# Replacing side chains on a minibinder for CbiX

The starting design is a 91-residue minibinder with three helices, and the model cannot place it on its target with confidence. That target is the bacterial cobalamin biosynthesis protein CbiX.

Target sequence: MPDTKTNKRALILVDHGSNVAEANGVLAEVANEIRQRGAGFDIVEYCHMEIASPTMEEAFQKCAELGAGEVVVHPYFLVPGRHSGFDIPAMAKEAAEKFPNLKHTVTDPLGLHEKIVDVVLERVSSVCWTKG

Starting design: GKQEEIRRLRVEKDRLSAESLRLAGELDAARRRGDNRAADAIVPRLSEVMIDLMIVGRKLERLTGKPQDYEGILDRADEIIMMYEAEKAAQ

Predicted starting complex, target first:
């Protein structure tokens, strides 16, 4: 029986990239956290649109080398915009051209979500107000 | 070779640029007349052409080392999409 549908499933997180190495490290830590949870992905990678390695092409290459049959690309952005709507889909499609047997999908960014609002409220809850 | 690839990509860039402008104009016309059914059908087609134009433009920039004239087309098309989606959400 063909087993092409049994290939590994990969997640690639992508952000803009930064000249500040610490900022780039945050995405790597998010990827590592997801990887540890085992959330239905055999492979969890990250990349940056610009400035820093790995690039989208490098992330796709690595997923292919690790045996991925499908890749889900998630734009790690708080809001929809040109990057999540066009730039990232274009970069993913271009990277996928080298791997014709590798399927890919680009998801929505983080956006508005009750869990994101919860994080905001948690972060602000320690603020001490004289009138609060 | 490289020169042959550049020529091929320039032809494709011109084709995608023209198609992007055409679909953006059709979307803008549908938006202005309130024809959401037509506009909804155009948006995914325009988005795909814009993605392909960006890919071809990026490839040409890498091969030639020179900026390519396609971003204005993408910016205008994106503006029309954003206007339509905002108007639709307000309905």
């Amino acid at each position: 029986m063909p087993d092409t549908k049994t290939n590994k499933r990969a997640l690639i997180l992508v952000d803009h990239g930064s000249n500040v190495a610490e900022a780039n490290g945050v995405l790597a830590e998010v990827a590592n956290e997801i990887r540890q949870r085992g959330a239905g992905f055999d492979i969890v990678e990250y990349c940056h649109m610009e400035i820093a390695s790995p690039t989208m092409e490098e992330a796709f290459q690595k997923c292919a080398e690790l045996g991925a049959g499908e890749v889900v690309v998630h734009p790690y952005f708080l809001v929809p915009g040109r990057h999540s709507g066009f730039d990232i889909p274009a970069m993913a499609k271009e990277a996928a051209e080298k791997f014709p047997n590798l399927k890919h999908t680009v998801t929505d960014p983080l956006g508005l979500h009750e869990k994101i609002v919860d994080v905001v409220l948690e972060r602000v809850s320690s603020v001490c107000w004289t009138k609060g | 070779g490289k020169q042959e690839e550049i020529r091929r990509l320039r032809v494709e860039k011109d084709r995608l640029s023209a198609e992007s402008l055409r679909l953006a104009g059709e979307l803008d016309a549908a938006r202005r007349r309130g024809d959401n059914r037509a506009a909804d059908a155009i948006v995914p087609r325009l988005s795909e052409v814009m993605i392909d134009l960006m890919i071809v433009g990026r490839k040409l920039e890498r091969l030639t080392g020179k900026p390519q004239d396609y971003e204005g087309i993408l910016d205008r098309a994106d503006e029309i999409i954003m206007m339509y989606e905002a108007e639709k959400a307000a309905q």

Every structure and every effect on binding described here comes from computation, not experiment. Each mutant is compared with the working design, the best so far. Replacements are always in the binder.

## Along helices 2 and 3

Helix 2 has no reliable contacts yet. What happens with S to I at position 47 and I to Y at position 51?

Prediction: The mutant comes out behind. Its placement stays uncertain, so contacts offer no explanation.

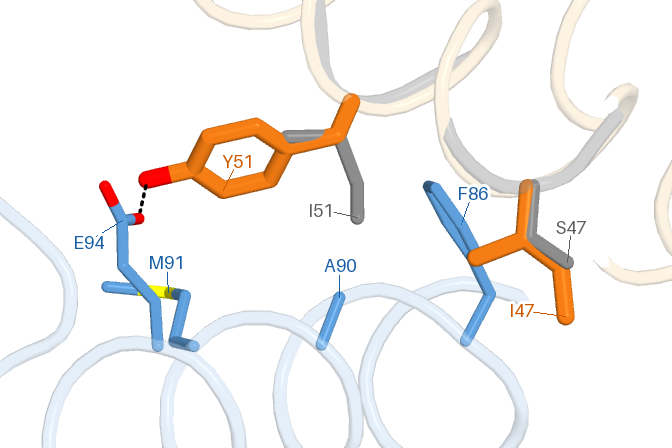
S to I at 47 and I to Y at 51 near target F86, A90, M91 and E94, with old side chains gray (overlaid on the new pose), new ones orange and target residues blue. The close-ups each come from a single predicted structure, whose polar contacts are dashed; the text counts only contacts that most of the models share.

What about D to N at position 75, on helix 3, where no partner is established?

Prediction: The two are about level, and D75 stays. N75 does hydrogen-bond to target R82, without a clear advantage.

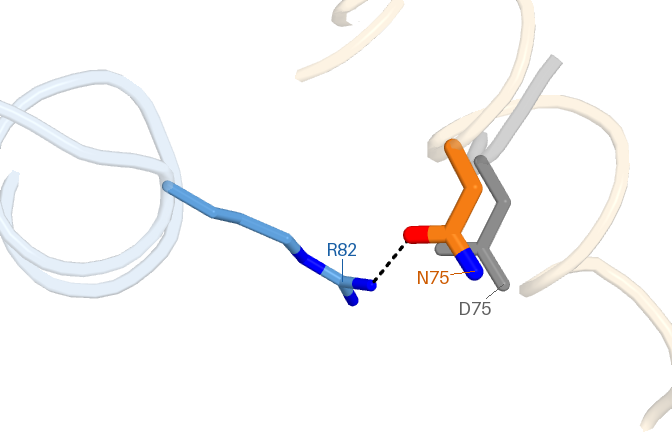
D to N at 75, with target R82.

How do I to M at position 51 and R to H at position 62 fare, both on the unplaced helix 2?

Prediction: The pair falls behind. The pose remains unresolved, and neither replacement can be singled out.

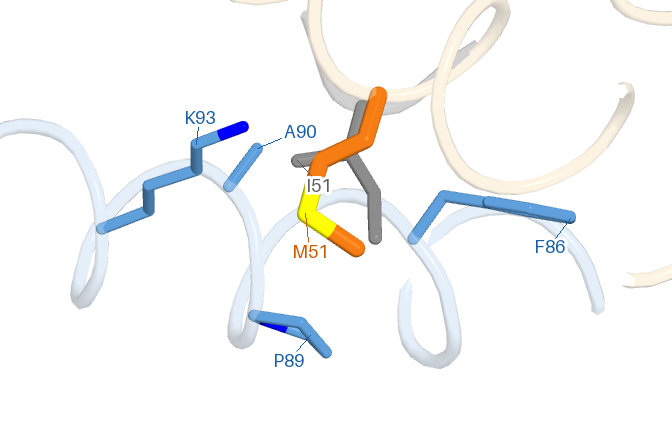
I to M at 51, with target F86, P89, A90 and K93.

And I to Q at position 51 alone, still without known contacts?

Prediction: This too trails the start. Making the side chain polar does not settle the pose.

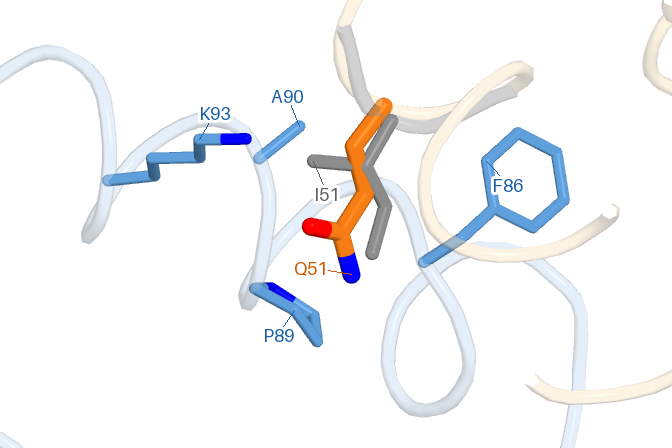
I to Q at 51, with target F86, P89, A90 and K93.

What follows from M to W at position 50 and D to Q at position 52, neither with a defined partner?

Prediction: The working design stays ahead. Added bulk and a lost charge leave docking uncertain, and the cause is unclear.

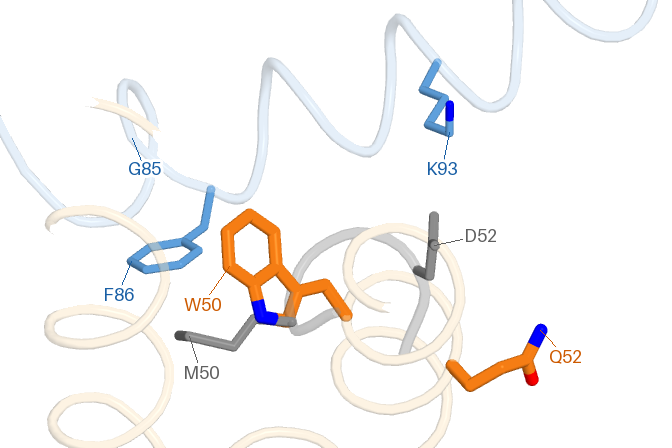
M to W at 50 and D to Q at 52, with target G85, F86 and K93.

Helix 3 is equally unplaced. What does D to W at position 78 do?

Prediction: It comes out ahead and becomes the working design. In a now credible pose, W78 rests against target R82, G85 and F86. Glycine has no side chain, so it probably leaves room for the broad ring between its larger neighbours.

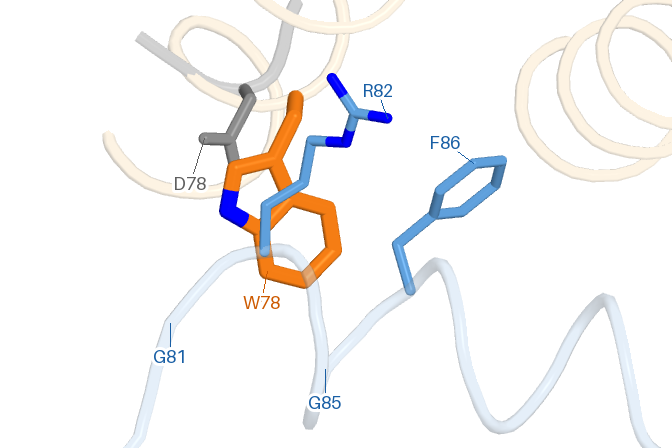
D to W at 78, with target G81, R82, G85 and F86.

Binder I51 now lies against target F86 and A90, while G1, at the chain's tip, holds no contact. What of G to S at position 1 with I to Q at position 51?

Prediction: The mutant pulls ahead, and both replacements are kept. S1 stays free, and Q51 retains the same partners. Binder D52 gains a salt bridge to target K93, and binder I55 packs against that lysine. Q51 alone lost earlier, so its value may depend on W78, though S1 could contribute.

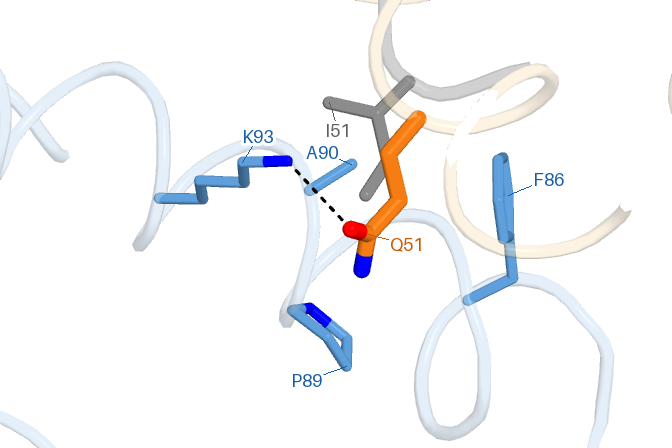
I to Q at 51, with target F86, P89, A90 and K93.

## The charged contacts and their surroundings

Binder K59, on helix 2, only grazes target E94 and E97. What is the effect of K to F at position 59?

Prediction: The mutant lands far behind, and its pose becomes unreliable. A nonpolar ring probably suits this acidic patch poorly, however light the lysine's contact.

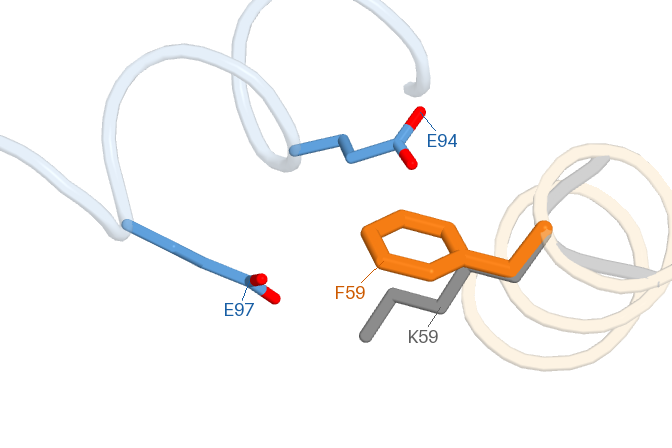
K to F at 59, overlaid on the earlier pose, with target E94 and E97.

Binder M54 nestles against target F86, D87, A90 and M91; binder R58 lies on M91 and pairs with E94. How do M to R at position 54 and R to T at position 58 compare?

Prediction: They come out behind. R54 forms a salt bridge to D87 but leaves A90, T58 loses its hold, and binder D52 and I55 let go of target K93. The new bridge apparently cannot repay these losses.

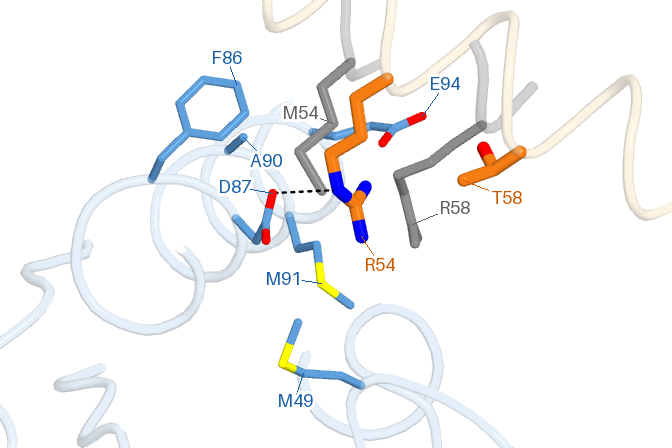
M to R at 54 and R to T at 58, with target F86, D87, A90, M91 and E94.

Binder R58 and R62 pair with target E94, and R58 also touches M91. On helix 3, E71 and D75 pair with target R82. What happens with R to H at position 58, R to E at position 62, E to K at position 71 and D to N at position 75?

Prediction: The mutant drops far behind and can no longer be placed reliably. Four salt bridges are disturbed, and two reversed charges plausibly repel their former partners.

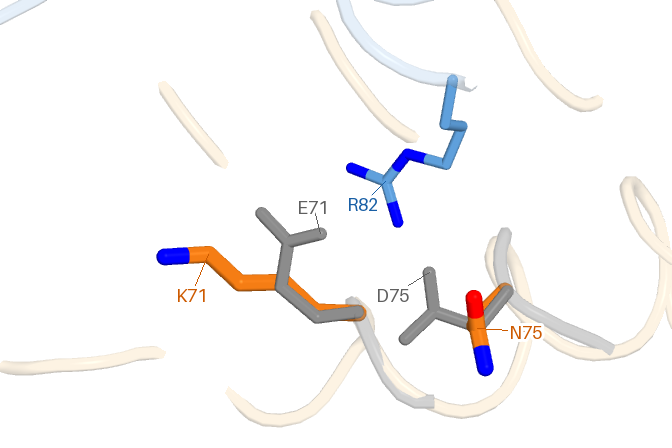
E to K at 71 and D to N at 75, overlaid on the earlier pose, with target R82.

Binder D75 bridges to target R82, while binder M82, further along helix 3, has no lasting contact. What about D to N at position 75 with M to Q at position 82?

Prediction: This pair moves ahead and is carried forward. N75 hydrogen-bonds to target R82, and binder Q82 stays free. A neutral partner seems sufficient, perhaps because binder E71 supplies the charge, but the contacts do not explain the gain.

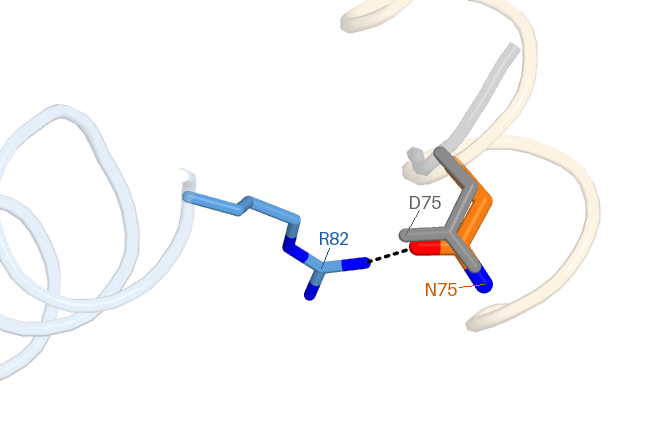
D to N at 75, with target R82.

Binder E26, on helix 1, has no steady partner. Does E to R at position 26 matter?

Prediction: The result is roughly a tie, and E26 remains. R26 finds no partner either, although binder M54 slips off target M91.

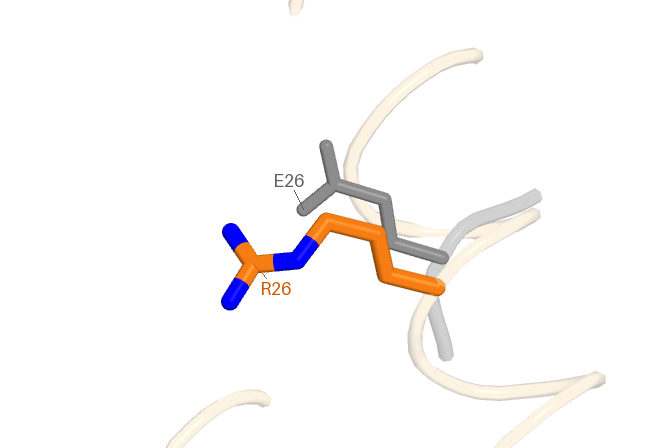
E to R at 26, with no target residue nearby.

Binder R62 forms a salt bridge with target E94. How does R to D at position 62 fare?

Prediction: It finishes far behind. D62 holds nothing, binder R58 trades E94 for the backbone of target M49, and binder D52 and I55 lose target K93. An acid facing acids likely pushes helix 2 out of position.

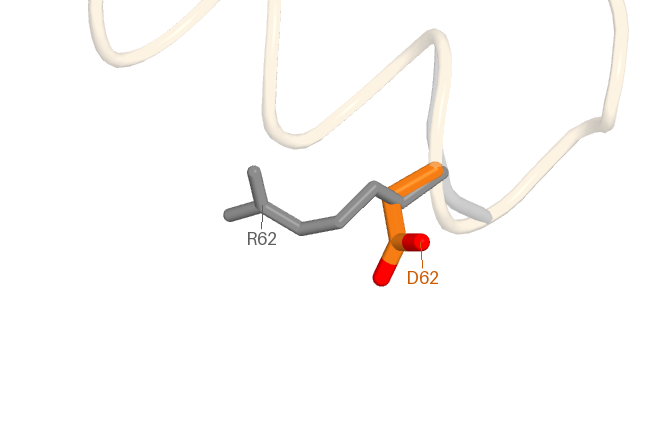
R to D at 62, with the old binder overlaid on the new pose and no target residue nearby.

Binder M54 touches target F86, D87 and M91, and binder K59 now pairs with E97. What comes of M to N at position 54 and K to H at position 59?

Prediction: The working design stays far ahead. The mutant has no dependable pose, possibly because nonpolar packing and a positive charge go together.

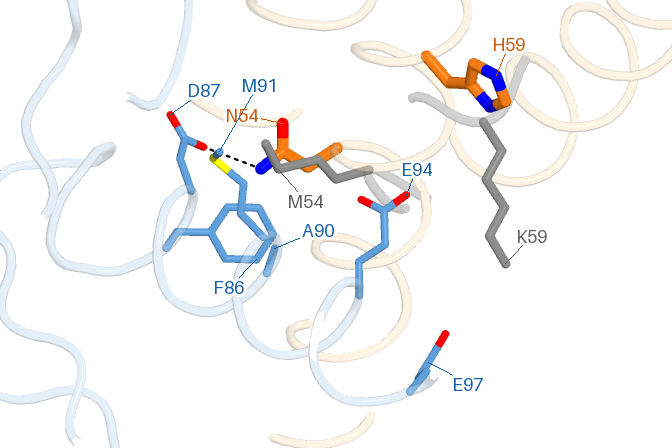
M to N at 54 and K to H at 59, with target F86, D87, A90, M91, E94 and E97.

Binder R58 lies on target M91 and bridges to E94. What does R to H at position 58 do alone?

Prediction: It comes out behind. H58 hydrogen-bonds to E94 but misses M91. Shorter and mostly neutral, histidine probably cannot match arginine's reach and charge.

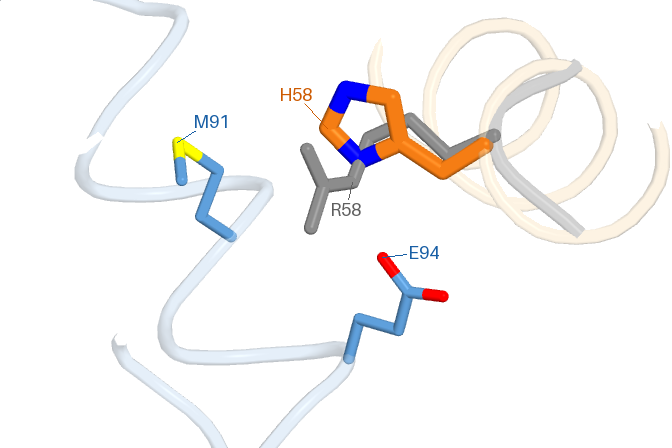
R to H at 58, with target M91 and E94.

## Around target F86

On helix 2, S47 brushes target F86. Binder A38, on that helix, and R76 and E85, on helix 3, hold no contacts. What about A to R at position 38, S to T at position 47, R to Y at position 76 and E to K at position 85?

Prediction: The mutant comes out ahead, and all four are kept. T47 still only brushes F86, and the others stay free. Binder Q51 gains target K93, while binder M54 loses M91. Any benefit looks indirect and cannot be assigned to one replacement.

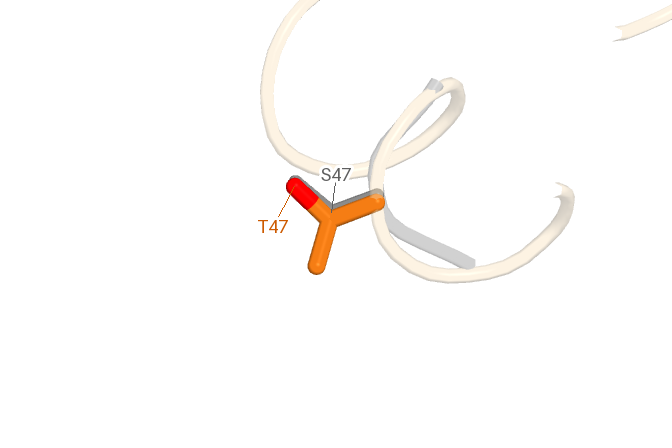
S to T at 47, with no target residue close enough to draw.

Binder Q51 touches target F86, A90 and K93, and binder W78 covers R82, G85 and F86. What follows from Q to I at position 51 and W to A at position 78?

Prediction: The mutant falls far behind. I51 touches only P89 and A90, and A78 reaches nothing. Losing the ring is a likely cause, given its earlier solo gain, but both replacements give up F86.

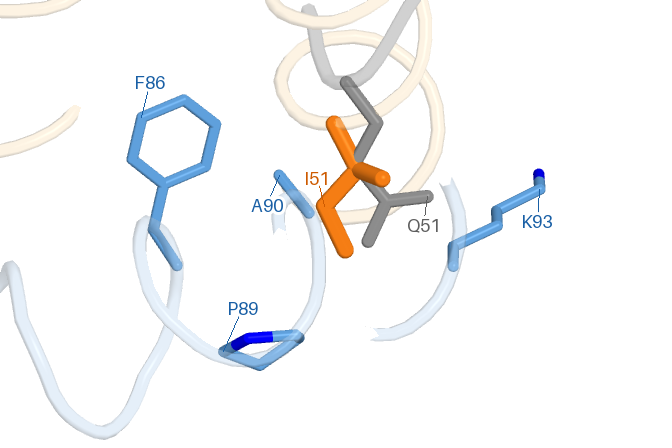
Q to I at 51, with target F86, P89, A90 and K93.

## What CbiX asks of a binder

The best design overall carries S1, R38, T47, Q51, N75, Y76, W78, Q82 and K85. It is far ahead of the start in the prediction, with a confidently modelled interface.

Final design: SKQEEIRRLRVEKDRLSAESLRLAGELDAARRRGDNRRADAIVPRLTEVMQDLMIVGRKLERLTGKPQDYEGILNYAWEIIQMYKAEKAAQ

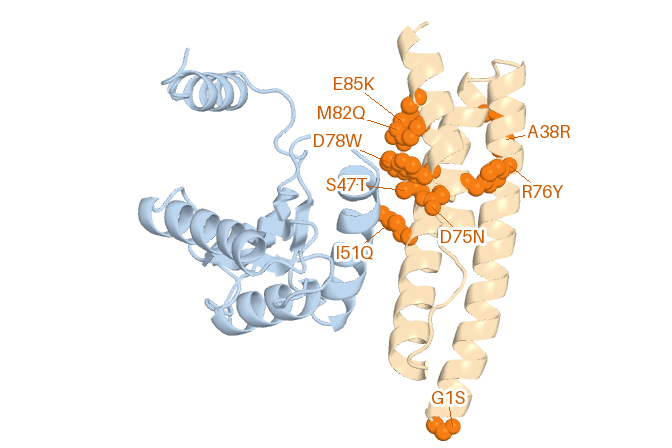
The final complex, with the target pale blue, the binder pale orange and side chains that differ from the start as orange spheres.

The predictions favor surrounding target F86 with binder M50, Q51, M54, L74 and W78. The clearest gain comes from a large aromatic at 78, over target G85. Methionine is the preferred residue tried at 54, and glutamine suits 51 once W78 is present, though neither preference is isolated.

Around that centre, they favor complementary charge. Binder R58 and R62 meet target E94, and K59 meets E97. Binder D52 pairs with target K93, with I55 packed alongside. Target R82 takes an acid at binder 71 and a hydrogen-bonding partner at 75.

The replacements to avoid are those that shorten, neutralize or reverse the basic side chains at 58, 59 and 62, or strip away the packing around target F86.